The starting design is a 75-residue minibinder that lays its second helix across a strand and the adjoining loop of its target, while its C-terminal tail reaches into a neighboring pocket. The target is a glutathione S-transferase N-terminal domain-containing protein from Euryhalocaulis. All structures here are modeled, so every effect on binding is a prediction, not a measurement.

Target sequence: MTGLTLLYTDTSPYARKVRIVALEKGLDLELQATPPLGDPSNLQQANPLGKVPALVADGETFYDSPVICEYLDTLASPHLIPAEGQSRFRVLRLQALVDGVLDAAVAMRIERMREESLHWDVWFDRYRRAIMRSLDEMDRRASDEIAGRMDLGAIGAAVATGYLDFRWPDIEWRRGRPALSEAIDALSVRDSFKATLPPDNA

Starting binder: MKFKGNNLSEKEKEEFLDYIEYVIKNPTLLEMFKVYAKGFELLHYYKNKDPEFVKRLKKALKRMEEKTGVREYHI

Structure prediction before any mutation:
């Protein structure tokens, strides 16, 4: 199936989730690099929030990344989101947690781009603590909800920790979290994860 | 920015490349982000329509990154 275009950037972790989902399902995404801060009209037309990722499929658009991932999941096997029951909500809960980690990490990234005299350390501290608690929760649940799994929650966990490696290495997410570390290492050897790593010099 | 739409005349293609050089010499974050947004839109539009323009545009955008230290990515 052609006709799937993803407006994205190589450094967006939310777009990376979408790209991994598509690769794991054998879906062919046309990738269109779309830096958002210059307010390009094609992005604003596809997503009124002006953010990547946005998916264009048969003249219709989808956003944000969880909706895009669920849409793609309907198009082919294997299914990465359980159809029903408590297993579905455990996957969705983990997906929401990892998006929250990404939201905090991105918010800190954007704040860091401001002039240093404008930085508000209180918000950095609050975001950092939320990330640390969330990493602890992921480690606690790693054996049951991440290790050996290929679903949207496990994908999100690997993307979130990879983003911390990329932009926030001083967070040292692996320290004290051996179950999470092992589970993420096992996922990271997959071709879909290797093919979507952010650029080294970004 | 005066470059509306993607179907540029040959003159407009040259004007956009010249504008990138102007922004390199007179950099502001807003104008650099606008150049990146439009530049990537044009790279996509012309990738199978005008490969020579794509090559020149990629070179110009890379030059802007190198001279200003500002990349197209925010996250």
């Amino acid at each position: 199936m052609t006709g799937l275009t993803l407006l994205y950037t190589d450094t967006s972790p939310y777009a990376r989730k979408v790209r991994i989902v598509a690769l794991e399902k054998g879906l062919d995404l046309e990738l269109q690099a779309t830096p958002p801060l210059g307010d390009p009209s094609n992005l604003q037309q596809a997503n009124p929030l002006g953010k990547v990722p946005a998916l264009v499929a048969d003249g219709e658009t989808f956003y944000d990344s969880p909706v895009i991932c669920e849409y793609l999941d309907t198009l082919a096997s294997p299914h990465l989101i359980p159809a029903e029951g408590q297993s579905r909500f455990r996957v969705l809960r983990l997906q929401a947690l990892v998006d929250g980690v990404l939201d905090a990490a991105v918010a800190m990234r954007i704040e860091r781009m401001r002039e240093e005299s404008l930085h508000w350390d209180v918000w950095f501290d609050r975001y950092r603590r939320a990330i640390m608690r969330s990493l602890d929760e992921m480690d606690r649940r790693a054996s049951d909800e991440i290790a050996g799994r290929m679903d949207l929650g496990a994908i999100g966990a690997a993307v979130a920790t990879g983003y911390l490696d990329f932009r926030w290495p001083d967070i040292e997410w692996r320290r004290g979290r051996p179950a999470l570390s092992e589970a993420i290492d096992a996922l990271s050897v997959r071709d879909s994860f290797k093919a979507t790593l952010p650029p080294d010099n970004a | 920015m005066k470059f509306k739409g993607n179907n540029l005349s040959e003159k407009e293609k040259e004007e956009f490349l010249d504008y990138i050089e102007y922004v390199i010499k007179n950099p502001t974050l807003l104008e650099m982000f606008k150049v990146y947004a439009k530049g990537f839109e044009l790279l996509h539009y012309y990738k199978n329509k005008d490969p020579e323009f794509v090559k020149r545009l990629k070179k110009a955008l890379k030059r802007m990154e190198e001279k200003t230290g500002v990349r197209e990515y925010h996250i």

Along the binder's helix, F33, A37, F40, E41 and H44 cover the target from Q32 to N42, and K47 pairs with target E30. At the tail's tip, I75 sits against target S12, P13, Y14 and V106.

## Variant 1: F33L

Binder F33 rests on target L37. Replacing it with leucine is predicted to impair binding. The binder can no longer be placed reliably, so lost aromatic surface is only a possible explanation.

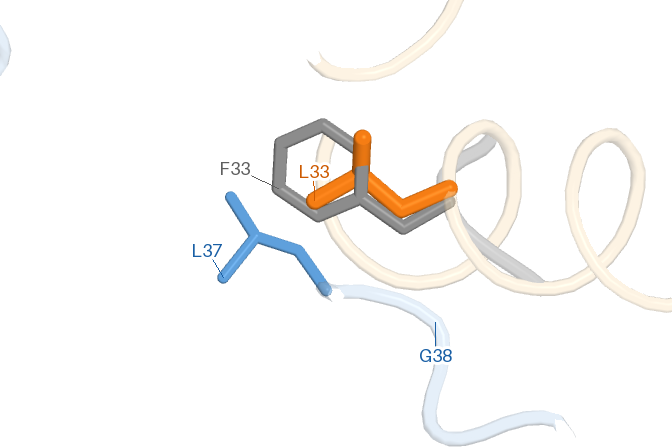
F33L beside target L37 and G38, with the old side chain gray, the new one orange and target residues blue. These views use one predicted model apiece and draw its polar contacts as dashes; some don't hold up in repeat predictions, and the text doesn't count them.

## Variant 2: H44W

Further along the helix, H44 lies against target Q32 and hydrogen-bonds to it. Tryptophan is predicted to improve binding, and H44W enters the baseline. W44 keeps both interactions and also reaches target T5 and E30, probably because the larger indole covers more strand surface while still offering a hydrogen-bond donor.

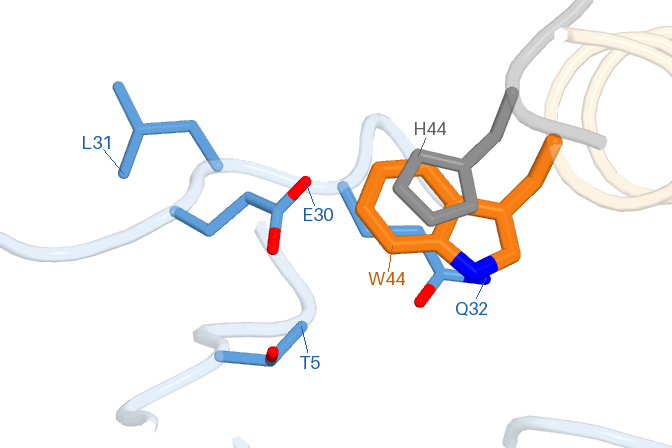
H44W with target T5, E30, L31 and Q32.

## Variant 3: F40Y/H74Q

Helix residue F40 covers target A33 and P35; tail residue H74 touches target L37 and M113, its backbone bonding to R109. Predicted binding is essentially unchanged, and neither replacement is kept. Both new residues reproduce the old contacts, apparently adding nothing.

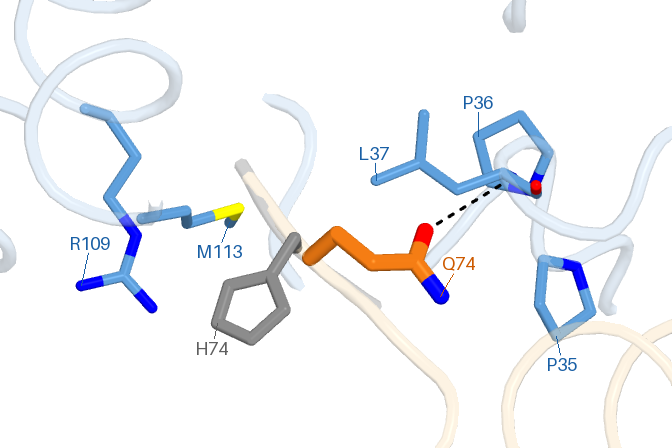
H74Q among target P35, P36, L37, R109 and M113.

## Variant 4: F33V/F40Y/E41L

On the helix, F33 meets target L37, F40 meets target A33 and P35, and E41 hydrogen-bonds to target S41 and the N42 backbone. The calculation strongly disfavors this combination and yields no dependable placement. Leucine cannot make glutamate's side-chain hydrogen bonds, and valine is small and poorly suited to helices; either could contribute.

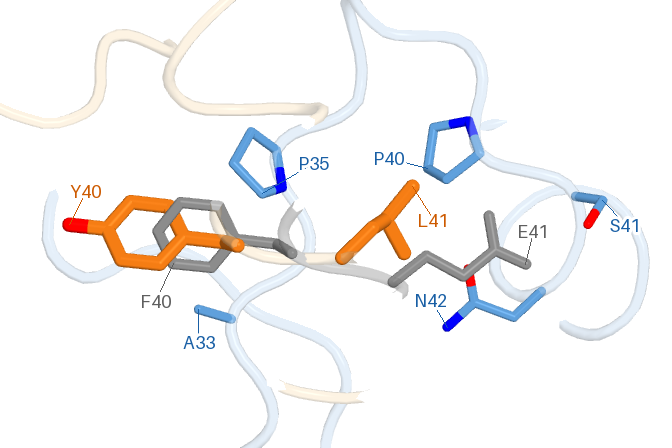
E41L and F40Y with target A33, P35, P40, S41 and N42.

## Variant 5: K34A/A37V

In the same helix, K34 grazes target G38, while A37 fits against target G38 and P40. Predicted binding is much weaker with these replacements, and the arrangement becomes uncertain. Branched valine may crowd a spot sized for alanine, though its effect is not isolated.

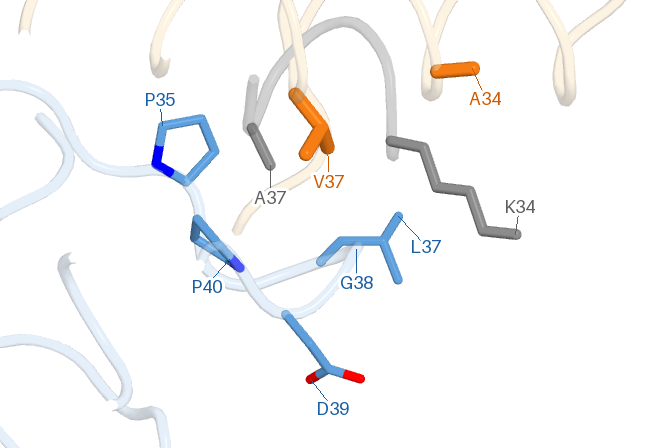
A37V and K34A near target L37, G38, D39 and P40.

## Variant 6: Y73F

Y73, in the tail, leans on target T11. Removing its hydroxyl is predicted to diminish binding sharply. No trustworthy complex emerges, and the earlier contacts do not explain so large an effect.

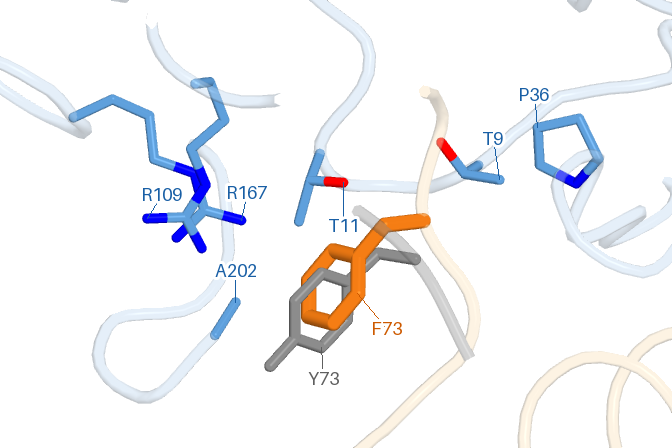
Y73F overlaid on the earlier pose, near target T9, T11, P36 and R109.

## Variant 7: L29P/E41V

Early in the second helix, L29 just brushes target M113, while E41 bonds to target S41 and N42. The pair is predicted to impair binding severely, leaving the binder's position unresolved. Proline may disturb the helix, and valine gives up the polar side chain.

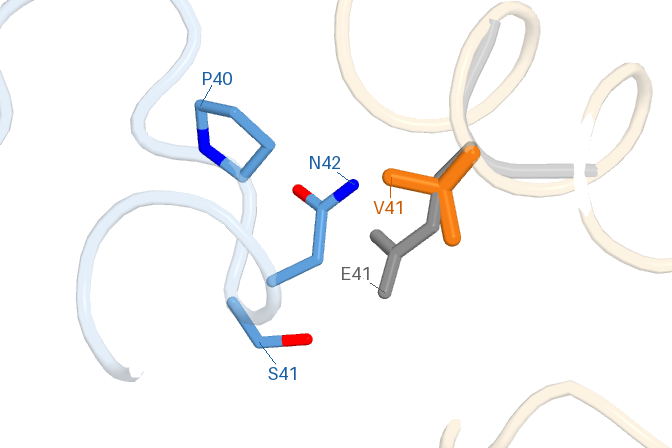
E41V overlaid on the earlier pose, with target P40, S41 and N42.

## Variant 8: F33L/E72K/Y73F

Binder F33 contacts target L37. In the tail, E72 touches target P35 close to the like-charged D10, and Y73 contacts target T11. Together the replacements are predicted to boost binding, and all three join the baseline.

L33 still meets target L37, the K72 backbone bonds to target R109, and F73 moves to target M113. Binder E41 loses a hydrogen bond to target S41, R71 leaves target A202, and I75 loses a backbone bond to target T11. Since F33L and Y73F are each disfavored alone, E72K probably makes the difference in this combination, perhaps by relieving repulsion and letting the tail resettle.

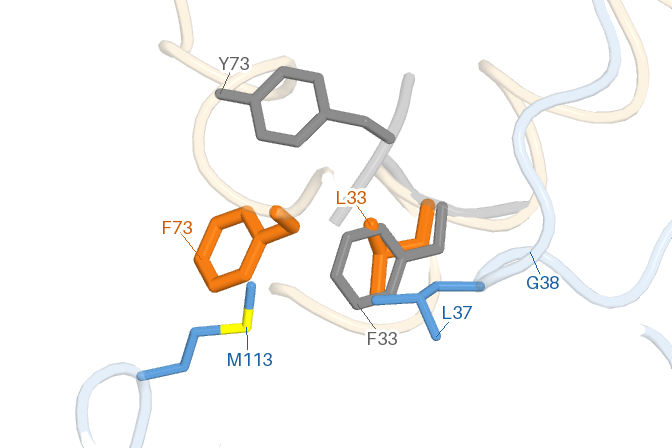
Y73F and F33L with target L37, G38 and M113, the old binder overlaid on the new pose.

## Variant 9: I75R

Terminal I75 nestles among target S12, P13, Y14 and V106, its backbone bonding to R109, Y163 and R167. Arginine makes predicted binding far weaker, with no well-defined complex. A long cation plausibly suits neither the largely nonpolar pocket nor the nearby target arginines.

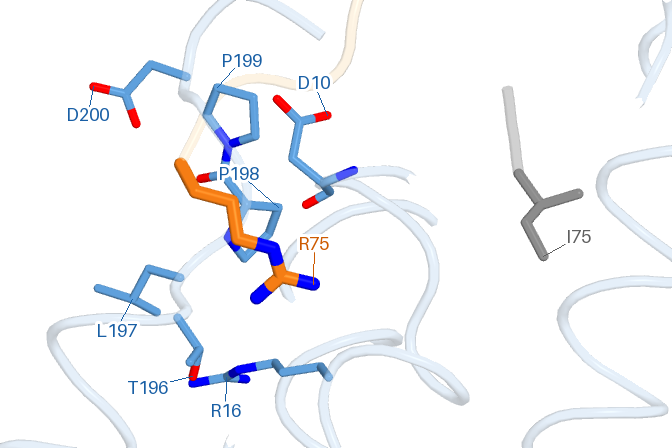
I75R overlaid on the earlier pose, with target D10, R16 and T196 through D200.

## Variant 10: K34Y/F73L/I75M

Binder K34 skims target G38, F73 rests on target M113, and I75 occupies its pocket. This set is heavily disfavored by the calculation, and its contacts cannot be read reliably. Reshaping two hydrophobic tail residues may spoil their fit, but no single replacement can be blamed.

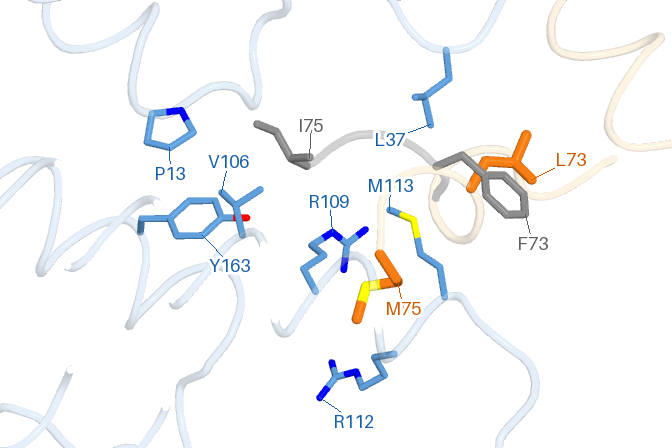
I75M and F73L overlaid on the earlier pose, with target P13, V106, M113 and Y163.

## Variant 11: E41V

Binder E41 lies against target N42 and hydrogen-bonds to the backbone of S41 and N42. Valine alone is predicted to diminish binding greatly. Although no settled structure shows why, a short, branched hydrocarbon is probably a poor substitute for a carboxylate that reaches those backbone groups.

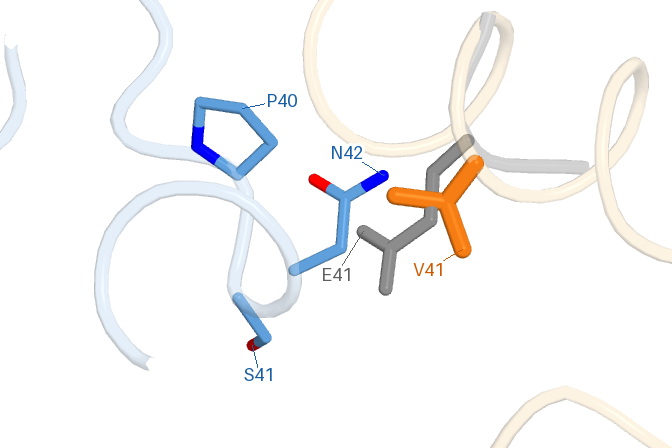
E41V beside target P40, S41 and N42, superimposed on the earlier pose.

## Variant 12: K58E/H74Q

K58, in the third helix, has no lasting target contact; H74 bonds through its backbone to target R109 and R167. Predicted binding is stronger, and both replacements are carried forward. Q74 retains those bonds and adds one to target T11, while E58 still lacks a steady partner. The new bond, absent in variant 3, may depend on the resettled tail and explain the gain, though the charge reversal could also contribute.

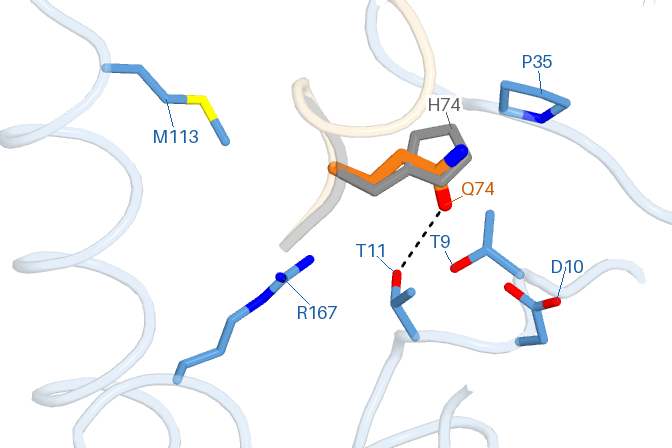
H74Q with target T9, D10, T11 and R167.

## Variant 13: L33F/E58K/K72S

Binder L33 touches target L37, E58 makes no consistent contact, and the K72 backbone bonds to target R109. The calculation disfavors this variant. F33 keeps the contact with target L37, but S72 merely grazes target P35, and R71 loses a salt bridge to target D10. Contacts also shift at binder E41, W44 and F73. A loosened tail is a plausible cause, though the replacements cannot be separated.

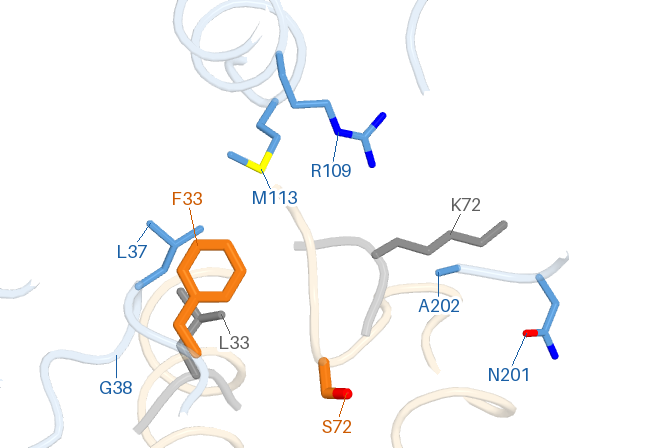
L33F and K72S with target L37, G38, R109 and M113.

## Variant 14: E41D/I75R

Binder E41 holds the target backbone at S41 and N42, and I75 fills the pocket, now including target I110. These replacements are predicted to impair binding substantially. D41 touches target N42 without the hydrogen bonds, presumably being too short. R75 retains target V106 and I110 but leaves S12, P13 and Y14, and binder Q74 loses its bond to target T11. Both sites probably contribute.

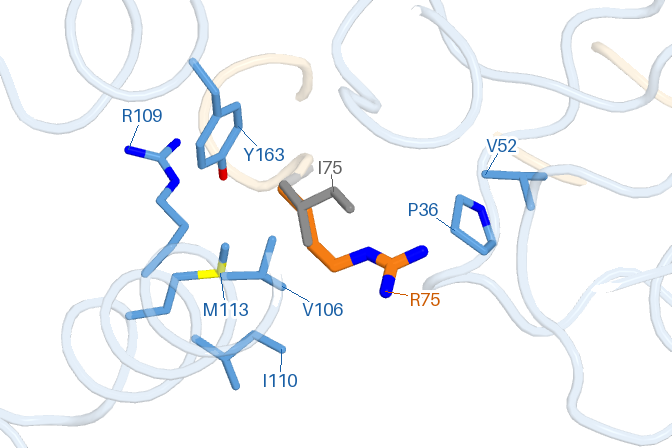
I75R among target V106, R109, I110, M113 and Y163.

## Variant 15: L33I/E41K

On the helix, L33 sits on target L37 and E41 engages the target backbone at S41 and N42. Predicted binding is much weaker. I33 keeps its contact and K41 bonds to target S41, but the bonds to the target backbone disappear and binder A37 leaves target P40. A likely reason is that lysine's side chain cannot accept hydrogen bonds, although L33I may share the cost.

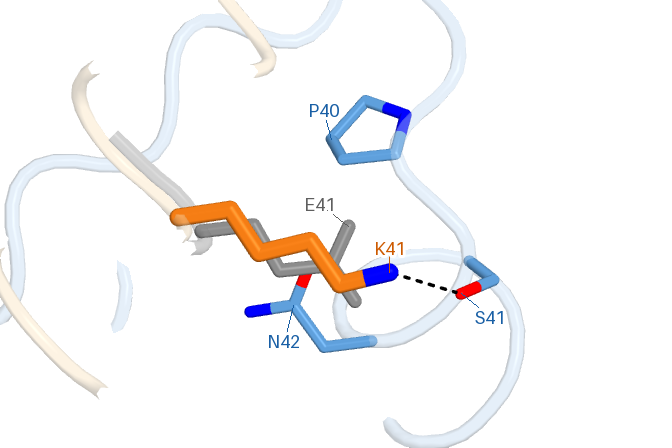
E41K with target P40, S41 and N42.

## Variant 16: K11E/L30E/F40Y

Binder K11 and L30, in the first and second helices, lack persistent target contacts; F40 covers target A33 and P35. Predicted binding stays about the same, so the baseline stands. Y40 again matches phenylalanine's contacts, suggesting that either ring serves.

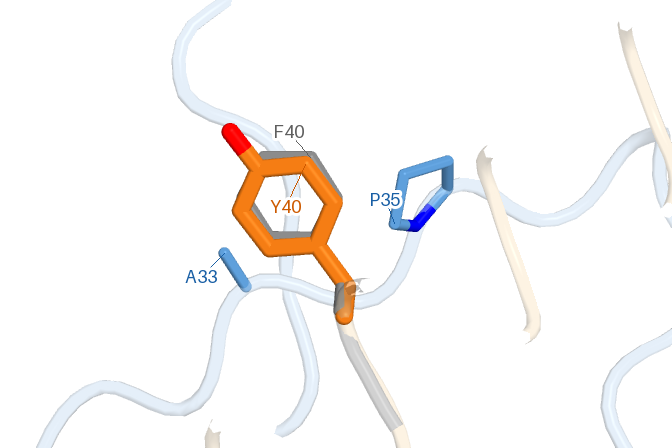
F40Y against target A33 and P35.

## The resulting design

The best design is variant 12, carrying F33L/H44W/K58E/E72K/Y73F/H74Q. Its predicted binding is far stronger than the starting design's, and its interface is modeled with confidence.

Final binder: MKFKGNNLSEKEKEEFLDYIEYVIKNPTLLEMLKVYAKGFELLWYYKNKDPEFVKRLEKALKRMEEKTGVRKFQI

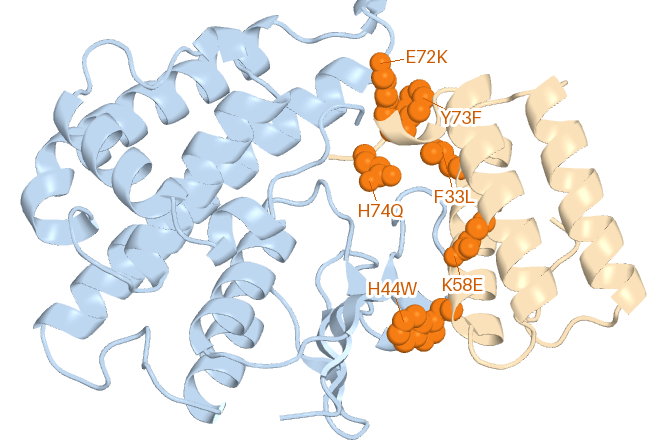
The whole final complex, with the target pale blue, the binder pale orange and side chains that differ from the start as orange spheres.

## What this target wants

On the binder's helix, the predictions favor tryptophan at 44 over the target strands and glutamate at 41, long enough to reach the target backbone at S41 and N42. Around them, the favored design has a hydrophobic residue at 33, a small alanine at 37, an aromatic ring at 40 and a lysine at 47 facing target E30.

In the tail, they favor isoleucine at 75 in the pocket, with backbone bonds from the tail to target R109, Y163 and R167. Positive residues at 71 and 72 appear to suit the surroundings of target D10, alongside F73 on target M113 and Q74 bonding to target T11. These preferences are coupled: L33 and F73 are favored only in company with K72.

The predictions argue against losing glutamate at 41 or putting arginine at 75 and, less certainly, against extra bulk at 37, proline in the contact helix or an acidic residue at 72.